# Fitting a minibinder to the helix and tail of PemK

An arginine projects from a helix of PemK, a bacterial growth inhibitor, placing a positive charge beside a patch of hydrophobic side chains. The site runs from this helix across neighboring strands to the target's C-terminal tail.

Target sequence: MVALPEPKPGLVLRYDYLWTHEAAAGQEQGKDRPTCLAAATDPQARPRFVVLLPITHTPPSGDTVGIEIPAKVKQAIGLDDEPSWVIVSEHNIDEWPNGGLSPVPGKRGEFSYGFIPPGLFATIRARFLELARAKKSGSVRR

Starting minibinder: MSLVERAREGDIEITEEELEELRKKGVFISFPEAEALFLPDSKAYFIFPEENGNYLLVAQKLIER

Computed backbone of the complex, before any changes:
């Protein structure tokens, strides 16, 4: 059995992310994609929960808000070289561990891409919380 | 009406004492700038400190799947 990483803010991992509009339409299954862990409960908490933000190649538009991931960051953690955004206007909430996690392609049993750098992650978190405060974020509980 | 029921009708300001009572009821996820609260009945809230020492309780629209 491959050990899962400790769920720490800024961690990038593959997760069966379910978009808010898909959930509203009654879907229960998402699609495997890179995600950024925005937060996790205290290590002693049982059960543990995580907040996961989707990473997408689709440029944000309308009410969707995203933070572009610089090319050097993507190279450092092994994401592809297509333009990418962390979406901060919606999230999934799930237990940790959960059945939606998948190993990183091309890495034997490894679940972690690595971490978003602290400065970029602080920007992501600030926008995420700003939208949550303004009631402009969508939550899906898995 | 309870605090959390009132918060679903519009944001409310709560005291530290009221926040401590809520912490007994659910799961909290802490950020440096805020907290998220999850209750057993699949309700979610964010909690933001205010400059006056109280907290803003903000209900989230939650879809359960």

All structures and outcomes here are computed, and none has been checked by experiment.

At the start, binder Phe31, Phe46 and Phe48 cover the target helix around Phe128, Leu129 and Ala132. Binder Glu33, Glu50 and Asp11 form salt bridges with target Arg125, Arg133 and Lys135, respectively. The binder's C-terminal segment pairs with the backbone of target Ser139 and Arg141. Each mutant is built from and compared with the working design, the best sequence so far.

## The paired tails and the aromatic patch

Q60R+L62Q+I63Q ranks far worse. The starting binder has Gln60 hydrogen bonded to target Ser137, Leu62 along the target's tail, and Ile63 against target Ala23 and Ala24. The mutant cannot be placed reliably. Lost hydrophobic surface may contribute, but the edits cannot be separated.

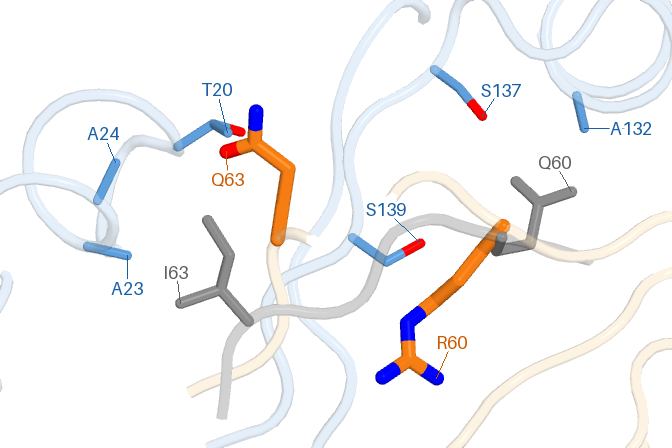
Binder edits I63Q and Q60R, laid onto the earlier pose, with old side chains in gray, new ones in orange, and target residues including Ala23, Ala24 and Ser137 in blue. These views use one predicted model apiece and draw its polar contacts as dashes; the text goes by what most predictions agree on, which may be fewer bonds.

Predicted binding is weaker for F38V+Q60N. Binder residue 38 trades target Ile93 for Phe49, while Asn60 hydrogen bonds to target Ser139 as well as Ser137. Binder Leu62 and Ile63 lose their contacts with target Arg141, and Phe48 leaves target Leu129, so the added polar contact comes with looser packing elsewhere.

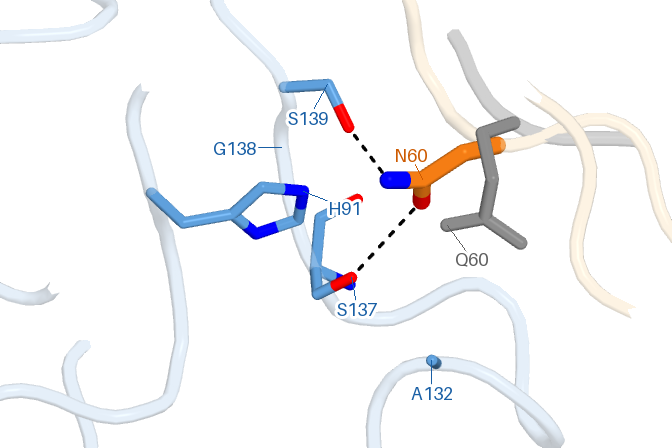
Binder edit Q60N near target Ser137 and Ser139.

F31H+L56F is disfavored by the calculation. Binder His31 gains a hydrogen bond to target Arg125 but gives up the phenylalanine's packing against Phe128 and Leu129. Binder residue 56 only grazes target Arg133 in either form. The likelier cause is therefore the smaller, more polar ring on a hydrophobic patch.

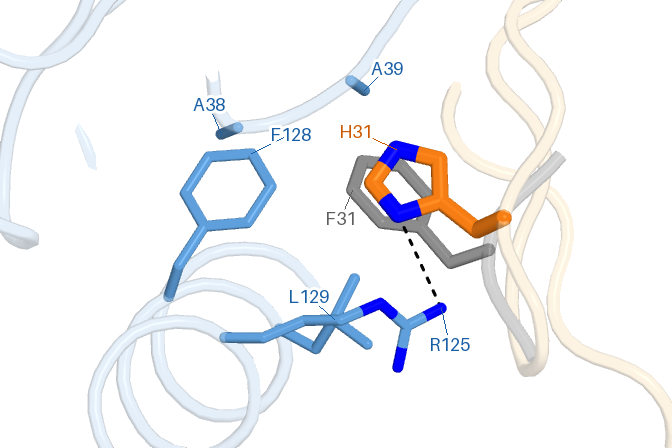
Binder edit F31H among target Ala39, Arg125, Phe128 and Leu129.

F48Q+A59E+I63Y gives a large predicted loss, with no dependable pose. The edits remove the binder ring lying on target Leu129, Ala132 and Arg133, add a charge near target Lys135, and put a bulky ring where Ile63 meets the target's alanines. Any of these could upset the fit.

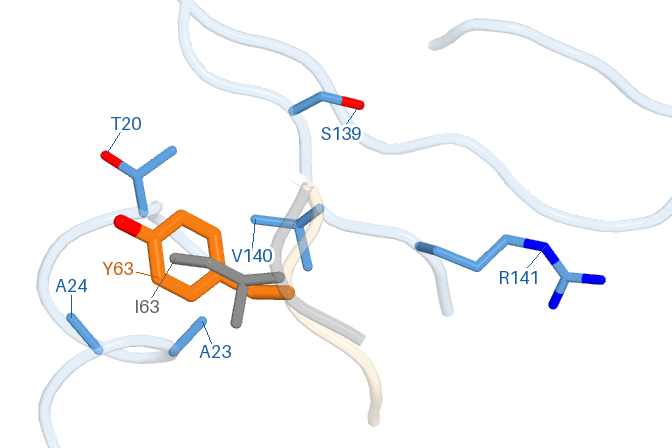
Binder edit I63Y near target Thr20, Ala23 and Ala24.

## The edges of the binder's sheet

V27I ranks better and is carried into the working design. Binder Val27 touches target Thr41 and Phe49, whereas Ile27 keeps only Phe49, and binder Gln60 now rests on target Ala132. The extra carbon may fit the aromatic ring more snugly, though the contacts alone do not establish this.

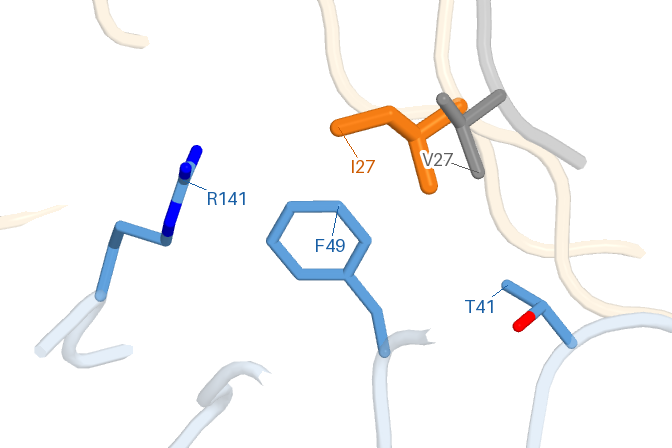
Binder edit V27I beside target Thr41 and Phe49.

E64I leaves the ranking about the same and is not kept. Either binder side chain lies against target Arg141, suggesting that a nonpolar surface serves as well as a charged one here. Binder Gln60 loses its packing against target Ala132.

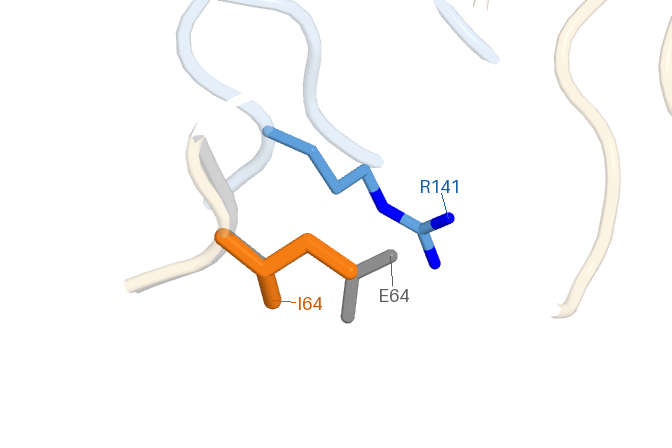
Binder edit E64I beside target Arg141.

For D11E+F38L+Q60N, the result is a predicted loss. Binder Glu11 keeps its charge but not the salt bridge to target Lys135. Binder Asn60 exchanges target Ala132 and Ser137 for His91 and Ser139, and the paired tails loosen around target Arg141. These shifts may outweigh the broader reach of binder Leu38, which adds target Phe49 and Arg141 to Ile93.

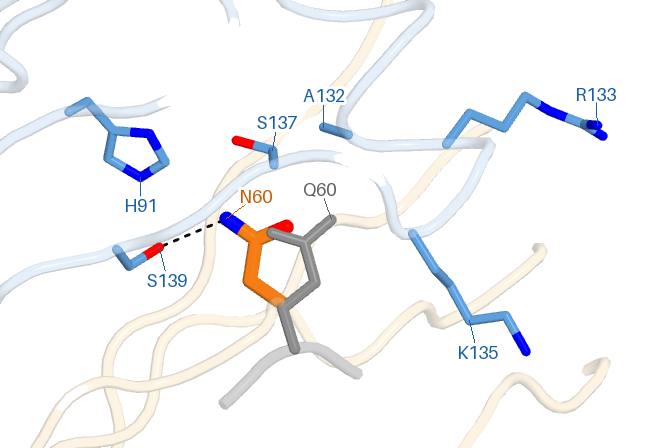
Binder edit Q60N near target His91, Ala132, Ser137 and Ser139.

S42G ranks worse. Neither serine nor glycine at this binder strand position holds a steady contact with the target, so the contacts offer no explanation. Added backbone flexibility is one possibility in this background.

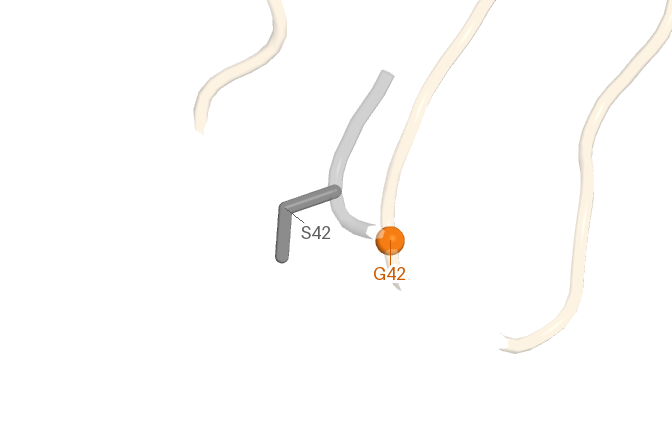
Binder edit S42G, with no target residue near enough to be drawn.

## The charged rim of the helix

Predicted binding is far weaker with E33Q+E50D+Q60Y. Neutral binder Gln33 loses the salt bridge to target Arg125, and the shorter Asp50 loses the one to target Arg133. Binder Tyr60 lies against target Ser139 without glutamine's hydrogen bonds, and Phe31 slips off target Arg125. Losing so much polar anchoring plausibly explains the drop.

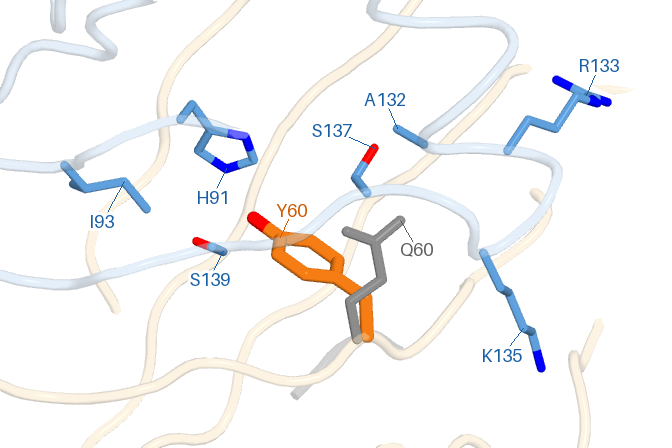
Binder edit Q60Y near target Ala132, Ser137 and Ser139.

The calculation disfavors E33D+E64I. Binder Asp33 makes no salt bridge with target Arg125 and only brushes Leu129, while Ile64 has little contact with target Arg141. Since E64I alone is neutral, the shortened acid is the likely cause: the charge is the same, but it seems unable to reach its partner.

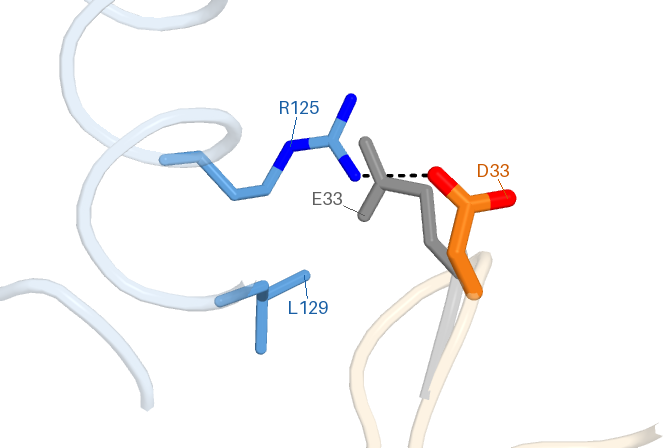
Binder edit E33D beside target Arg125 and Leu129.

V58I makes no appreciable difference to the ranking and is set aside. The larger binder side chain still rests on target Lys135, while binder Gln60 loses its contacts with target Ala132. Valine appears to supply enough surface already.

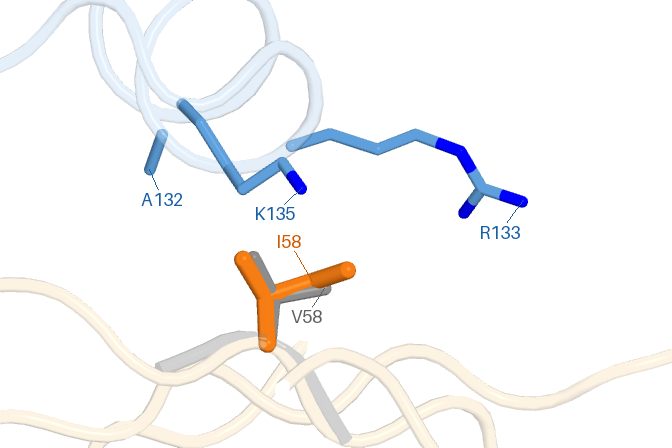
Binder edit V58I near target Ala132, Arg133 and Lys135.

V58T brings a predicted loss. Threonine resembles valine in shape, but binder Thr58 hardly meets target Lys135, and binder Glu50 loses its salt bridge to target Arg133. A hydroxyl is probably a poorer partner than a methyl for the lysine's hydrocarbon stem.

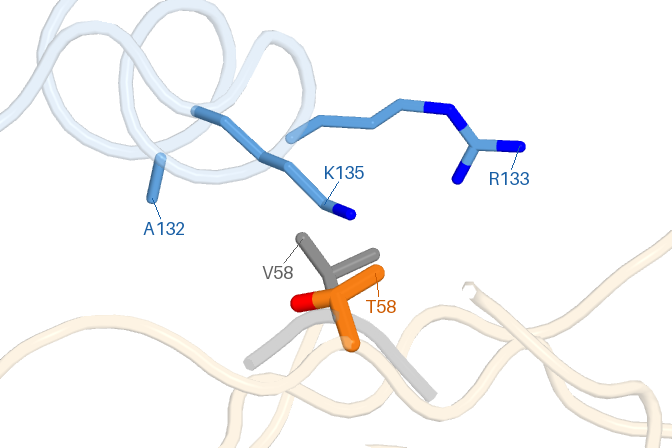
Binder edit V58T near target Arg133 and Lys135.

D11I+A59N+I63M ranks far worse, and its placement is too uncertain to read contacts from. The binder loses the acid that pairs with target Lys135, gains a polar group nearby, and swaps branched Ile63 for a more flexible chain. Their separate costs are unknown.

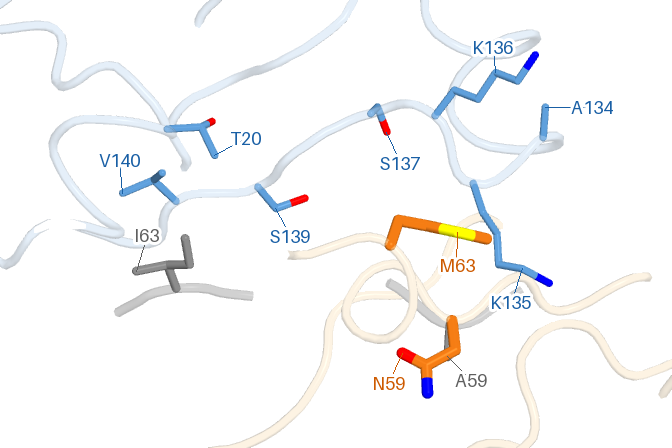
Binder edits I63M and A59N, laid onto the earlier pose, near target Thr20, Lys135 and Val140.

E33D+L37P weakens predicted binding. Binder Asp33 again fails to pair with target Arg125. Binder residue 37 has no stable target contact before or after, but proline may disturb its strand. New packing by binder Ile27 on target Thr41 and Pro47, and by binder Phe38 on target Phe49, does not compensate.

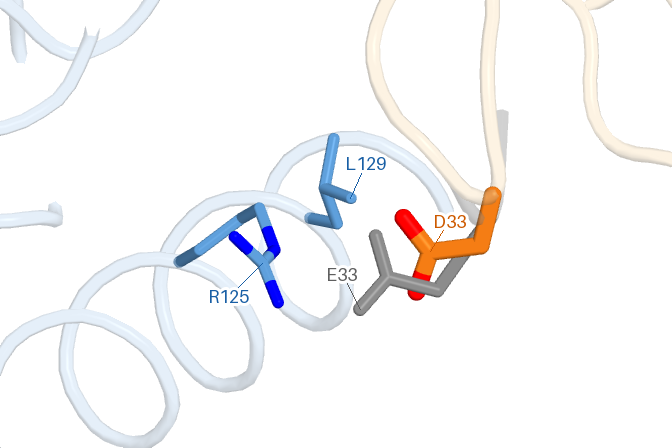
Binder edit E33D with target Arg125 and Leu129.

## Around target Ile93 and Arg141

F38L+S42G+L62Q is favored by the calculation, and all three edits join V27I in the working design. Binder Leu38 spans target Phe49 and Ile93, Gly42 lightly touches target Arg141, and Gln62 replaces leucine's packing with a hydrogen bond to the backbone of target Ser139. Binder Ile29 gains target Val51, and Ile63 gains target Thr20 and Val140, although hydrogen bonds to target Ser137 and Arg141 are lost. Each edit also occurs in a disfavored mutant, S42G by itself, so their effects appear to depend on the combination.

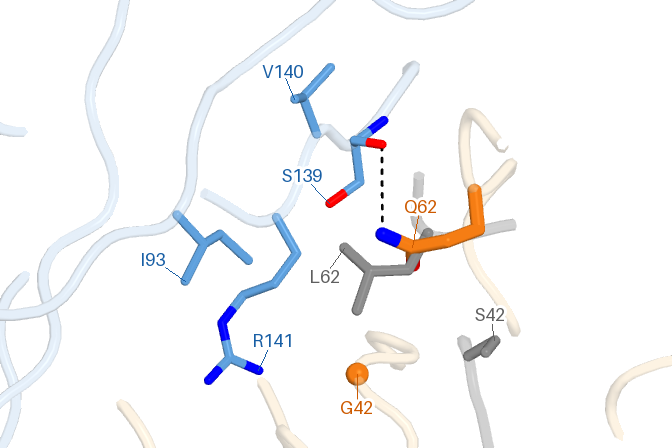
Binder edits L62Q and S42G near target Ile93, Ser139, Val140 and Arg141.

With L38K+E64I+R65Q, the predicted loss is large, and no reliable pose emerges. Binder Lys38 puts a charge where leucine meets hydrophobic target Phe49 and Ile93, a plausible penalty. Removing binder Arg65 might ease repulsion from target Arg142, but any such benefit is hidden.

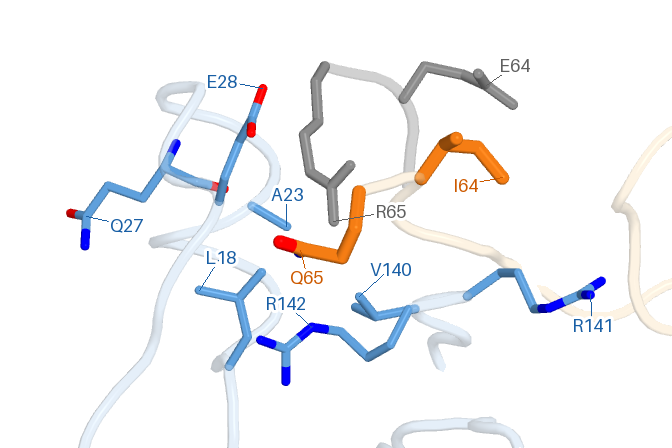
Binder edits R65Q and E64I, laid onto the earlier pose, near target Glu28, Arg141 and Arg142.

D11M+Q60Y is strongly disfavored and likewise cannot be placed with confidence. Methionine cannot reproduce binder Asp11's salt bridge to target Lys135, and tyrosine may not fit where binder Gln60 hydrogen bonds to the backbone of target Ala132.

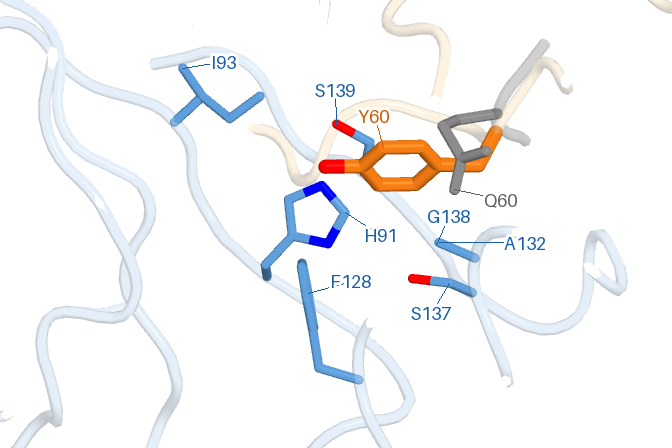
Binder edit Q60Y, laid onto the earlier pose, near target His91, Ala132 and Ser137.

A36L+E64I ranks better and is kept. Binder Leu36 just reaches target Val51 and Ile93, where alanine has no steady contact, and residue 64 moves from skimming target Ala23 and Ala24 to resting on Arg141. Binder Gln60 regains its hydrogen bond to target Ser137, although some packing is lost, including binder Ile29 on target Val51. E64I alone is neutral in an earlier background, so the gain could come from Leu36, the new context, or both.

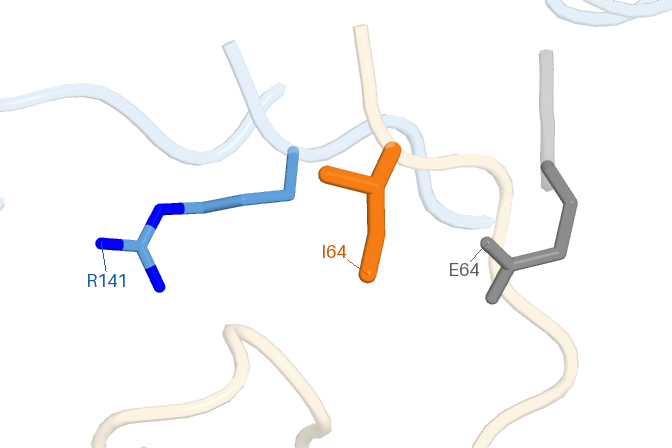
Binder edit E64I beside target Arg141, with the old binder laid onto the new pose.

## The whole interface

The best design carries V27I+A36L+F38L+S42G+L62Q+E64I. It ranks far better than the start, and its interface is predicted with confidence.

Final sequence: MSLVERAREGDIEITEEELEELRKKGIFISFPEAELLLLPDGKAYFIFPEENGNYLLVAQKQIIR

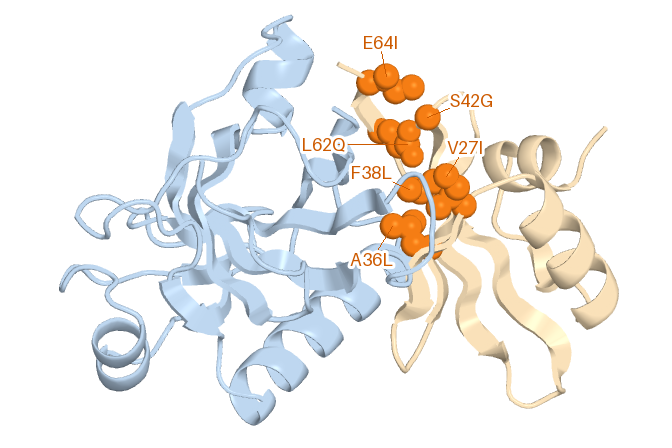
The final complex, with the target in pale blue, the binder in pale orange, and side chains that differ from the start as orange spheres.

The predictions favor a hydrophobic binder face. Phe31, Phe46 and Phe48 cover the target helix, while aliphatic Ile27, Ile29 and Leu38 gather around target Phe49, with Leu38 also reaching target Ile93. At the rim, the calculation prefers acids of a particular length: binder Asp11 for target Lys135, Glu33 for target Arg125, and Glu50 for target Arg133. Valine or isoleucine suits binder position 58.

Along the target's tail, the favored binder keeps its backbone pairing, with Gln60 near target Ser137 and Ile63 against target Ala23 and Ala24. Binder Gln62 and Ile64 are favored only in combination with other edits.

The predictions argue against polar or charged groups on the hydrophobic face, resized or neutralized rim acids, and replacement of binder Gln60 or Ile63. Most of this evidence comes from mutants with several edits, so it supports the overall pattern more firmly than any single position.